# Substitutions in a minibinder against a Streptomyces carrier domain-containing protein

The binder covered a largely helical surface of its target, a carrier domain-containing protein from Streptomyces. Leucine, alanine and valine side chains formed a nonpolar patch there, accompanied by serine, glutamine and several acidic residues.

Target sequence: MRPARTQEDAITTEHREGTAESTGAWLPSLIGELLGLDGRRLPADRPLGELGIDSLTAAQLSVEVEERTDVTIPLERFLGEETLQDLVRELEREAGEAGARGAGA

Starting binder, 70 residues: PSVEEVKREIRELFDAGNSANATLIIRRGEQLYRLAEELARAGDPAVPEAEIEHDLEAARAIMKLARRRQ

The predicted pose of the binder on its target:
């Protein structure tokens, strides 16, 4: 039995923090990470297609968003006229509706 | 082929926007995953670990998306 083998078990960060890692924080962070930019500096009011997102990154974003929110955003929306702010609002609306439904149960 | 060459090929397949590309995208995603794994094992200090992690996640994501579109 070796202490070194338990080290990865000691690293616990709740992946669902209860702060609802707001979509306004994690989505820009994810996009910035994929583009090599600081997500906090991404313009929220410019079309997503102007941020430098290519089709590979858009595909990855589509999957990552669905995995985190259970909302499917076709990859083409990350290449189009919608803004980062638009997507954040949509995903926050979906999360709020899901939370309201769960609150009654 | 390099990670960047494979990523370029995947972008081209997505840019074509063609329903027939899913099998090719899956194959290229598998190739990307293997290349990223090889880079991780090699431990080349010129390759940032974060970049390797991103490539592994990218490969997984694009294969998942392509499988759903089949």
């Amino acid at each position: 039995m070796r202490p070194a083998r338990t080290q990865e078990d000691a690293i616990t960060t709740e992946h669902r923090e209860g702060t609802a890692e707001s979509t306004g924080a994690w989505l820009p962070s994810l996009i910035g990470e994929l583009l090599g930019l600081d997500g906090r500096r991404l313009p929220a009011d410019r079309p997503l297609g102007e941020l430098g997102i290519d089709s590979l990154t858009a595909a990855q974003l589509s999957v990552e968003v669905e995995e985190r929110t259970d909302v499917t955003i076709p990859l083409e929306r990350f290449l189009g006229e919608e803004t980062l702010q638009d997507l954040v609002r949509e995903l926050e609306r979906e999360a709020g509706e899901a939370g309201a439904r769960g609150a009654g149960a | 082929p390099s990670v960047e060459e494979v990523k370029r090929e995947i972008r081209e397949l997505f840019d074509a926007g063609n329903s027939a590309n899913a099998t090719l995208i899956i194959r290229r995603g598998e190739q990307l995953y293997r290349l990223a794994e090889e880079l991780a094992r090699a431990g080349d200090p010129a390759v940032p670990e974060a970049e390797i992690e991103h490539d592994l996640e990218a490969a997984r994501a694009i294969m998942k998306l392509a499988r759903r579109r089949q």

All structures and binding effects described here were computed, and none was measured in an experiment.

At the start, the binder's first helix lay against target Asp54, Ser55 and Leu56, while its third helix covered target Ala59 and Val63 and paired basic side chains with nearby glutamates. Each variant was made from the reference, the best design up to that point, and compared with it. Residues belong to the binder unless labelled as the target's.

## 1. Arg69→Phe

Arg69→Phe was predicted to diminish binding. Arg69, on helix 3, had formed a salt bridge with target Glu76, which an uncharged ring cannot do. Losing that pairing was a plausible cause, although the variant could not be placed reliably on the target.

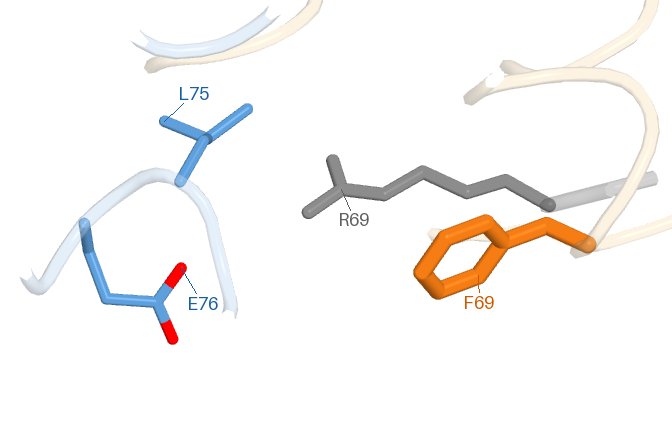
Arg69→Phe, with the old side chain in gray, the new one in orange, and target Leu75 and Glu76 in blue. Throughout, dashed lines are the polar contacts of just the one model drawn; the text goes by what most predictions agree on, which may be fewer bonds.

## 2. Phe14→Leu

With Phe14→Leu, predicted affinity rose sharply, and this variant became the reference. The phenylalanine on helix 1 had rested against target Ala59 and Leu75, whereas leucine lay against target Ser55. Exchanging two nonpolar partners for a polar one does not readily explain so large a gain.

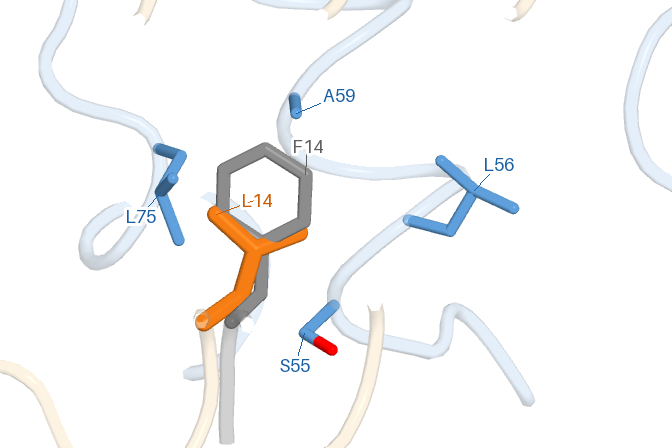
Phe14→Leu beside target Ser55, Leu56, Ala59 and Leu75.

## 3. Arg11→Ser + Ile62→Phe

Arg11→Ser + Ile62→Phe was computed to be strongly unfavorable. Arg11, on helix 1, had made a salt bridge to target Asp54 and a backbone hydrogen bond with target Ser55; serine touched only target Leu56. On helix 3, Phe62 kept isoleucine's contact with target Leu56 and added target Ala59 and Gln60. Ile10 and Leu14 also gained contact with that leucine. The extra packing may have failed to repay the lost polar bonds, or the ring itself may have fitted poorly.

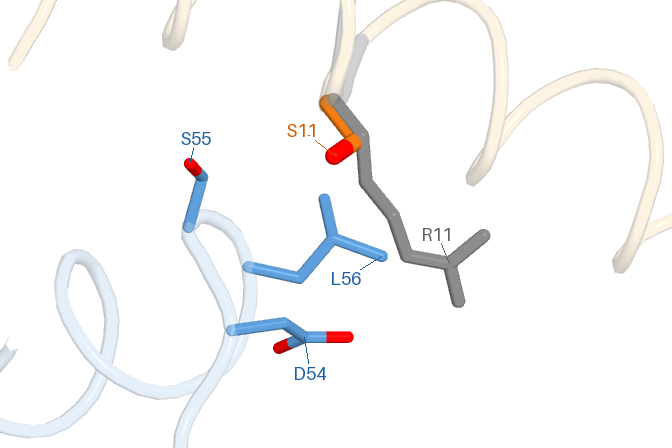
Arg11→Ser with target Asp54, Ser55 and Leu56.

## 4. Leu14→Ile + Arg68→Ile

Leu14→Ile + Arg68→Ile was predicted to destabilize the complex greatly. Ile14 stayed against target Ser55 and reached target Leu75, which Leu65 no longer touched. On helix 3, Ile68 still met target Glu66 but lacked arginine's salt bridge to it, and Lys64 gained contact with target Val63. Isoleucine branches close to the backbone and generally suits helices less well than the residues it replaced, so either substitution could have contributed.

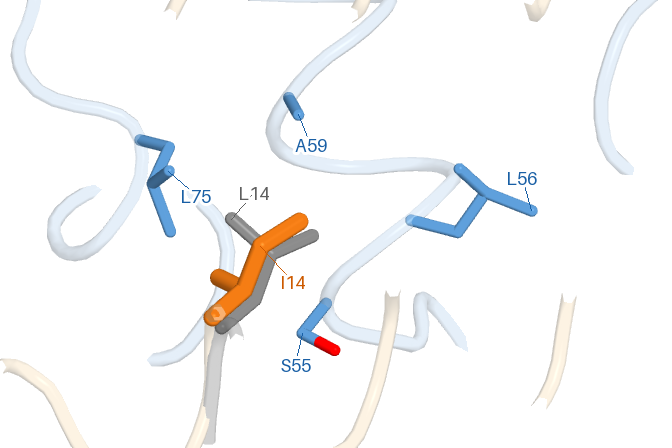
Leu14→Ile near target Ser55, Leu56, Ala59 and Leu75.

## 5. Leu14→Met + Leu65→Ile + Arg68→Glu

Leu14→Met + Leu65→Ile + Arg68→Glu was predicted to boost binding, and all three substitutions were carried forward. The flexible Met14 touched target Leu75 as well as target Ser55. Ile65, on helix 3, preserved leucine's nonpolar contacts with target Ala59, Val63 and Leu75. Glu68 replaced the salt bridge to target Glu66 with a close approach of like charges.

Elsewhere, His54 settled against target Glu33 and Leu34, and Ala58 against target Leu56. Arg11 lost its backbone hydrogen bond, while Arg60 and Lys64 lost salt bridges to target Glu64 and Glu67, respectively. Broader packing may have outweighed these polar losses, but no single substitution could be credited.

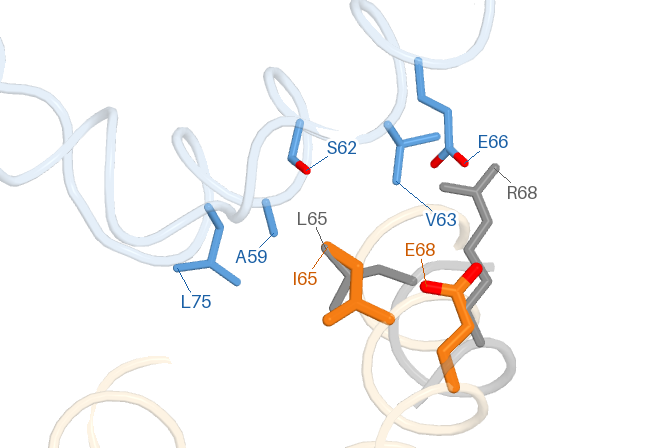
Leu65→Ile and Arg68→Glu with target Ala59, Ser62, Val63, Glu66 and Leu75.

## 6. Lys7→Val + Met14→Arg

Lys7→Val + Met14→Arg made the design far less likely to bind, by the model. No dependable arrangement of the complex emerged. Valine may have been too short to replace Lys7, on helix 1, against target Leu56, and arginine may have brought an unwelcome charge to where methionine had met target Leu75.

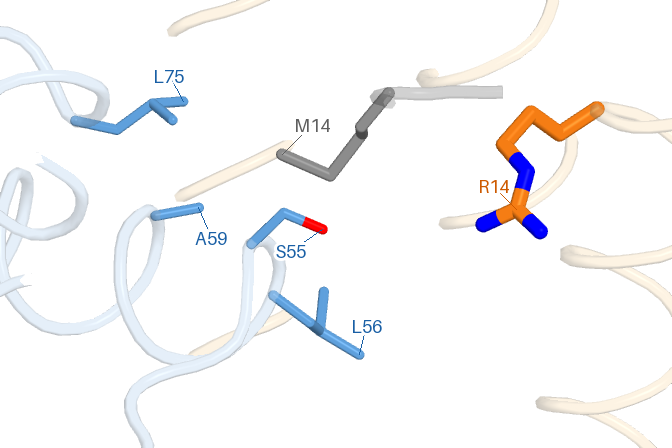
Met14→Arg, laid onto the reference pose, with target Ser55, Leu56, Ala59 and Leu75.

## 7. Ile65→Ala

Ile65→Ala caused predicted affinity to fall steeply and left the binder's position uncertain. Isoleucine had spanned target Ala59, Val63 and Leu75, a patch that alanine's lone methyl group could hardly cover. Because alanine favors helices, lost nonpolar packing was a likelier explanation than a disrupted helix.

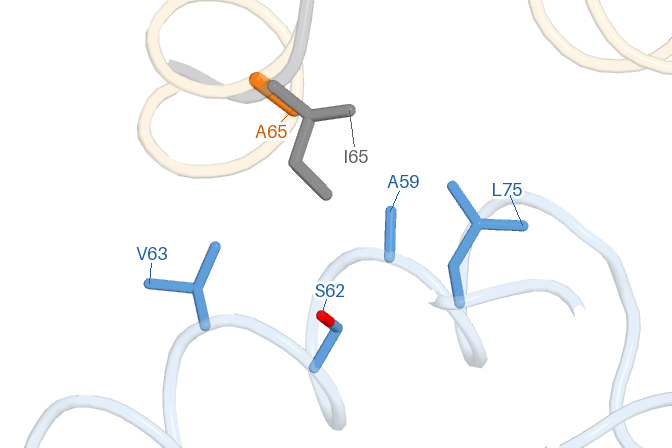
Ile65→Ala, superimposed on the reference pose, with target Ala59, Ser62, Val63 and Leu75.

## 8. Met14→Gly + Ile65→Phe

Met14→Gly + Ile65→Phe was predicted to diminish binding severely. Both original side chains had touched target Leu75, and the new contacts could not be assigned with confidence. Glycine removed one side chain and may have loosened helix 1, while a rigid ring may have fitted badly in the space isoleucine had occupied.

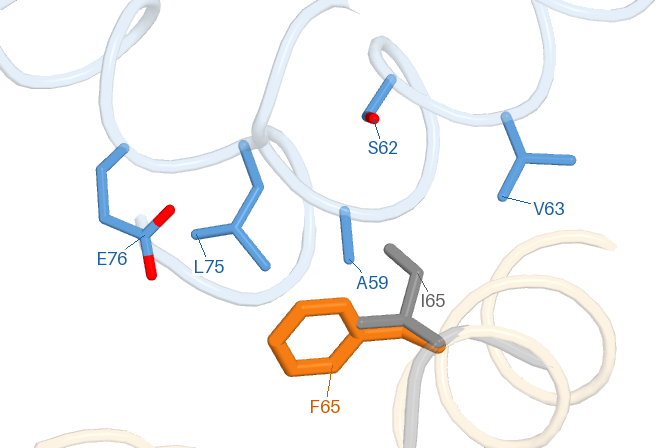
Ile65→Phe, laid onto the reference pose, near target Ala59, Val63 and Leu75.

## 9. Ala58→Leu + Arg69→Asn

Ala58→Leu + Arg69→Asn was computed to be highly unfavorable, with no well-defined binding geometry. Ala58, on helix 3, had sat against target Leu56, where a larger residue might have been crowded. The short, neutral asparagine could not retain the salt bridge to target Glu76, a loss shared with variant 1.

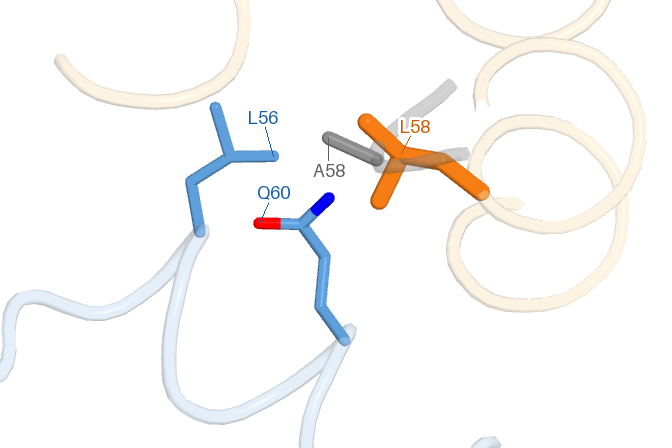
Ala58→Leu beside target Leu56 and Gln60.

## 10. Met14→Thr + Asp15→Gln + Ala58→Thr

Under Met14→Thr + Asp15→Gln + Ala58→Thr, predicted affinity fell far below that of the reference. Previously, Met14 had touched target Ser55 and Leu75, neighboring Asp15 had hydrogen-bonded to that serine, and Ala58 had met target Leu56. Threonine introduced a polar, branched side chain at two helical packing positions, but the modelled complex was too uncertain to show which change mattered.

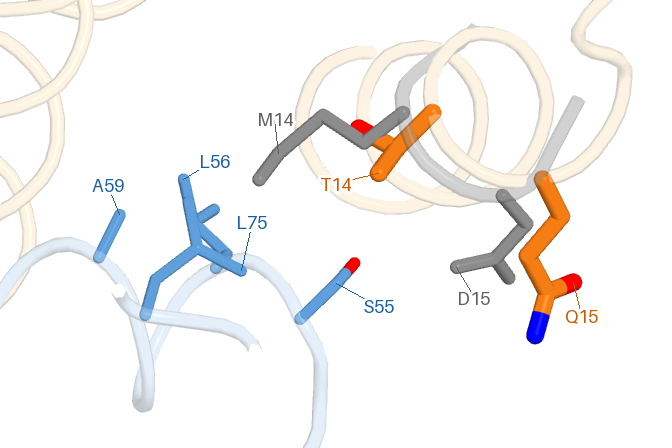
Met14→Thr and Asp15→Gln, overlaid on the reference pose, with target Ser55, Leu56, Ala59 and Leu75.

## 11. Met14→Trp

Met14→Trp left predicted affinity essentially unchanged, so methionine was retained. Tryptophan touched the same target residues, Ser55 and Leu75. Target Leu56 gained Ile10 and Arg11 as partners but lost Ala58, and Glu57 met target Gln60. Arg60 lost its salt bridge to target Glu67, while Glu68 no longer lay close to target Glu66. These shifts may have cancelled out, and the result suggested that bulk alone had not been phenylalanine's drawback at position 14.

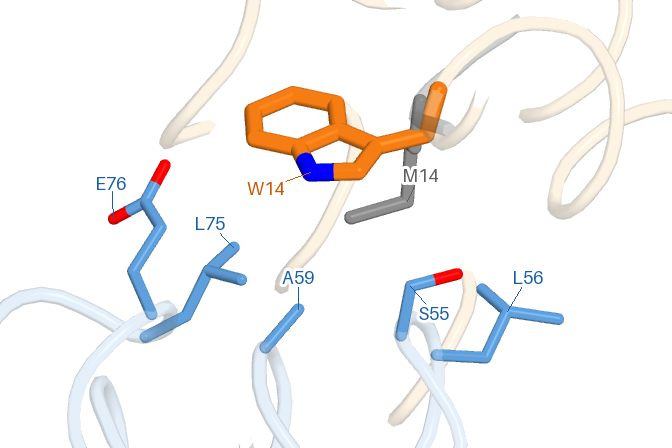
Met14→Trp with target Ser55, Leu56, Ala59, Leu75 and Glu76.

## 12. Met14→Phe + Ala58→Leu + Ala61→Val

Met14→Phe + Ala58→Leu + Ala61→Val was predicted to destabilize the complex markedly, and no trustworthy placement was obtained. Phenylalanine had already compared poorly with leucine at position 14. On helix 3, Ala58 had faced target Leu56, and Ala61 target Gln60 and Val63, so enlarging both may have held the helix away from the surface.

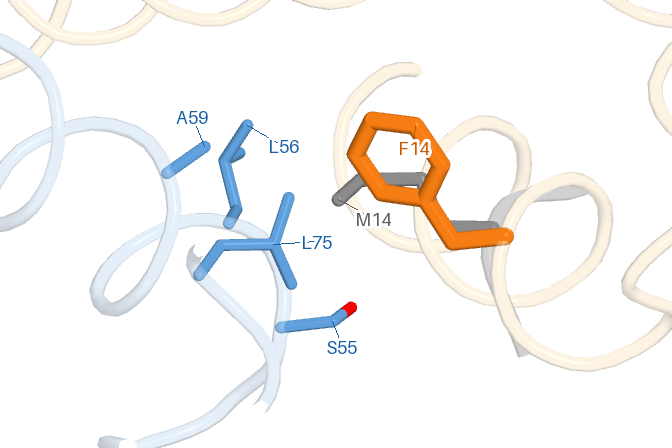
Met14→Phe, laid onto the reference pose, beside target Ser55, Leu56, Ala59 and Leu75.

## 13. Lys7→Met + His54→Met

The variant carrying Lys7→Met + His54→Met was much less likely to bind, by the model. Lys7 had lain along target Leu56, and His54, on helix 3, against target Glu33 and Leu34. Methionine offers neither lysine's charge nor histidine's hydrogen-bond donor, both plausibly useful on an acidic target. The variant's own contacts remained unresolved.

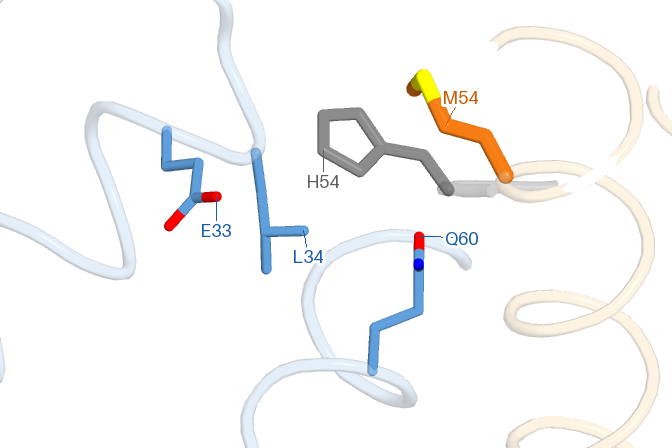
His54→Met with target Glu33, Leu34 and Gln60.

## 14. Asn18→Ile + Ile62→Val

Asn18→Ile + Ile62→Val was computed to be favorable and became the reference. Asn18, in a loop, had made no consistent target contact, and isoleucine only grazed target Leu75 and Glu76. Val62 maintained the contact with target Leu56 using one carbon fewer.

Arg11 gained packing against target Leu56, while target Gln60 acquired a backbone hydrogen bond with His54 and a contact with Glu57. Met14 left target Leu75, and Glu68 was no longer near target Glu66. The smaller valine may have let the helices settle differently, although the two substitutions were not separated.

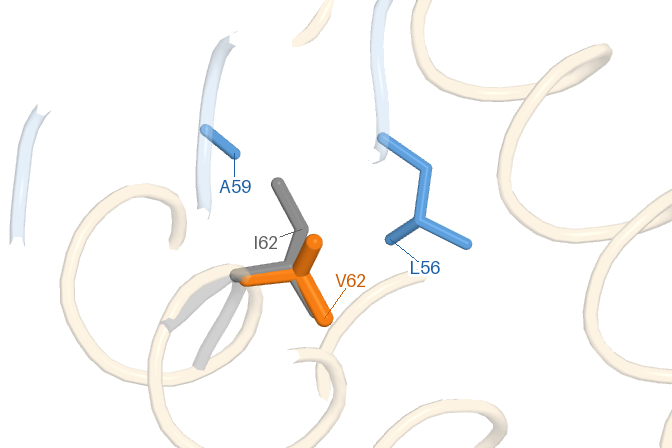
Ile62→Val beside target Leu56 and Ala59.

## 15. Ile10→Met + Glu57→Thr + Ala58→Tyr

Ile10→Met + Glu57→Thr + Ala58→Tyr was predicted to diminish binding greatly. Met10, on helix 1, pressed against target Leu56, which isoleucine had only brushed. Thr57, on helix 3, stayed against target Gln60 and removed a like charge near target Glu64. Tyr58 touched target Gln60 in addition to target Leu56. These changes looked helpful locally, but His54 lost its hydrogen bonds with target Glu33 and Gln60, perhaps because the large tyrosine displaced that part of the helix.

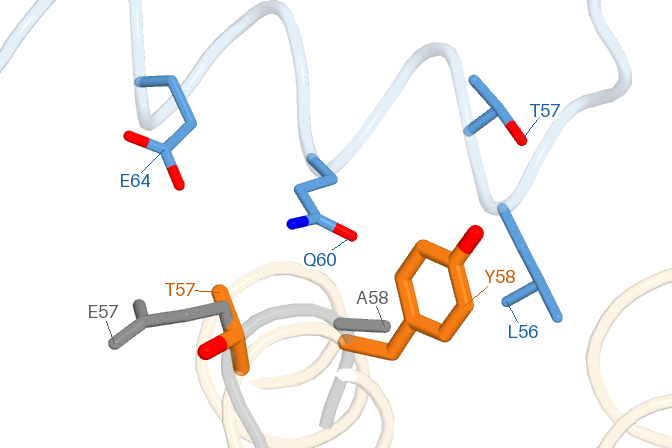
Ala58→Tyr and Glu57→Thr with target Leu56, Thr57, Gln60 and Glu64.

## 16. Ala61→Leu + Arg69→Val

With Ala61→Leu + Arg69→Val, predicted affinity fell sharply, and the binder had no clear orientation on the target. Leucine may have crowded target Val63, against which alanine had fitted, and valine could not form the salt bridge to target Glu76.

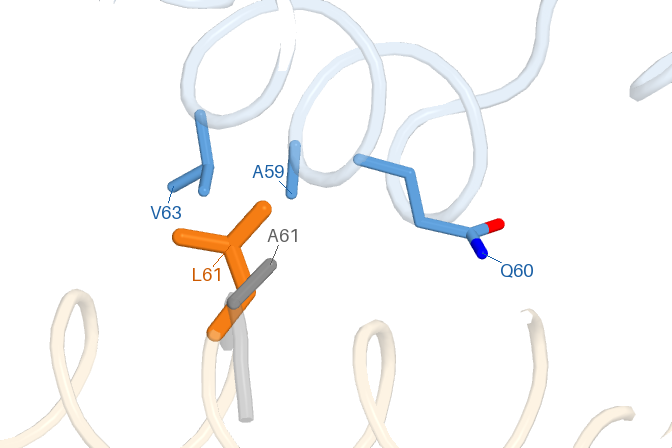
Ala61→Leu near target Ala59, Gln60 and Val63.

## The resulting design

Variant 14 was the best overall, with a confidently modelled interface and predicted binding far better than that of the start. Its net substitutions were Phe14→Met + Asn18→Ile + Ile62→Val + Leu65→Ile + Arg68→Glu.

Final sequence: PSVEEVKREIRELMDAGISANATLIIRRGEQLYRLAEELARAGDPAVPEAEIEHDLEAARAVMKIARERQ

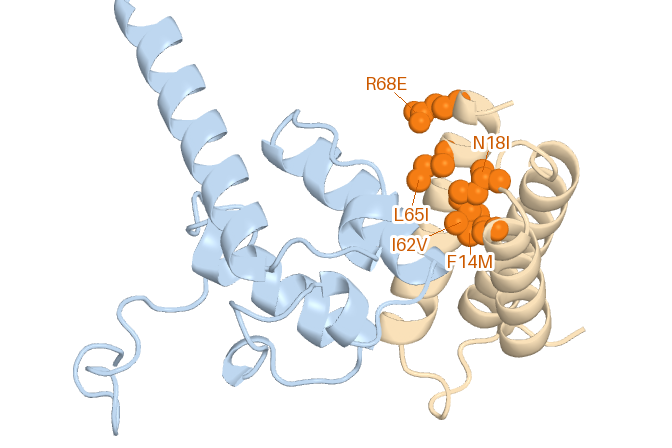
The whole final complex, with the target in pale blue, the binder in pale orange, and side chains that differ from the start as orange spheres.

## What the target asked of a binder

The predictions favored a closely fitted nonpolar center. Position 65 suited isoleucine or leucine against target Ala59, Val63 and Leu75, and trimming it to alanine was very costly. Ala58 and Val62 met target Leu56, and Ala61 met target Val63. Every variant that enlarged one of these three positions fared far worse, though each also carried other substitutions. At position 14, beside target Ser55, leucine was much preferred to phenylalanine, and in a later background methionine and tryptophan were comparable.

Around that center, the favored design paired Arg11 with target Asp54, Arg60 with target Glu67, Lys64 with target Glu66, and Arg69 with target Glu76; only Arg69 was tested alone. Asp15 hydrogen-bonded to target Ser55, His54 did so to target Glu33 and Gln60, and Lys7 lay along target Leu56. Some salt bridges could be given up, as at position 68. Overall, the predictions argued against removing Arg69 or shrinking position 65 and, less directly, against replacing Lys7, Arg11 or His54 or adding bulk at positions 58, 61 and 62.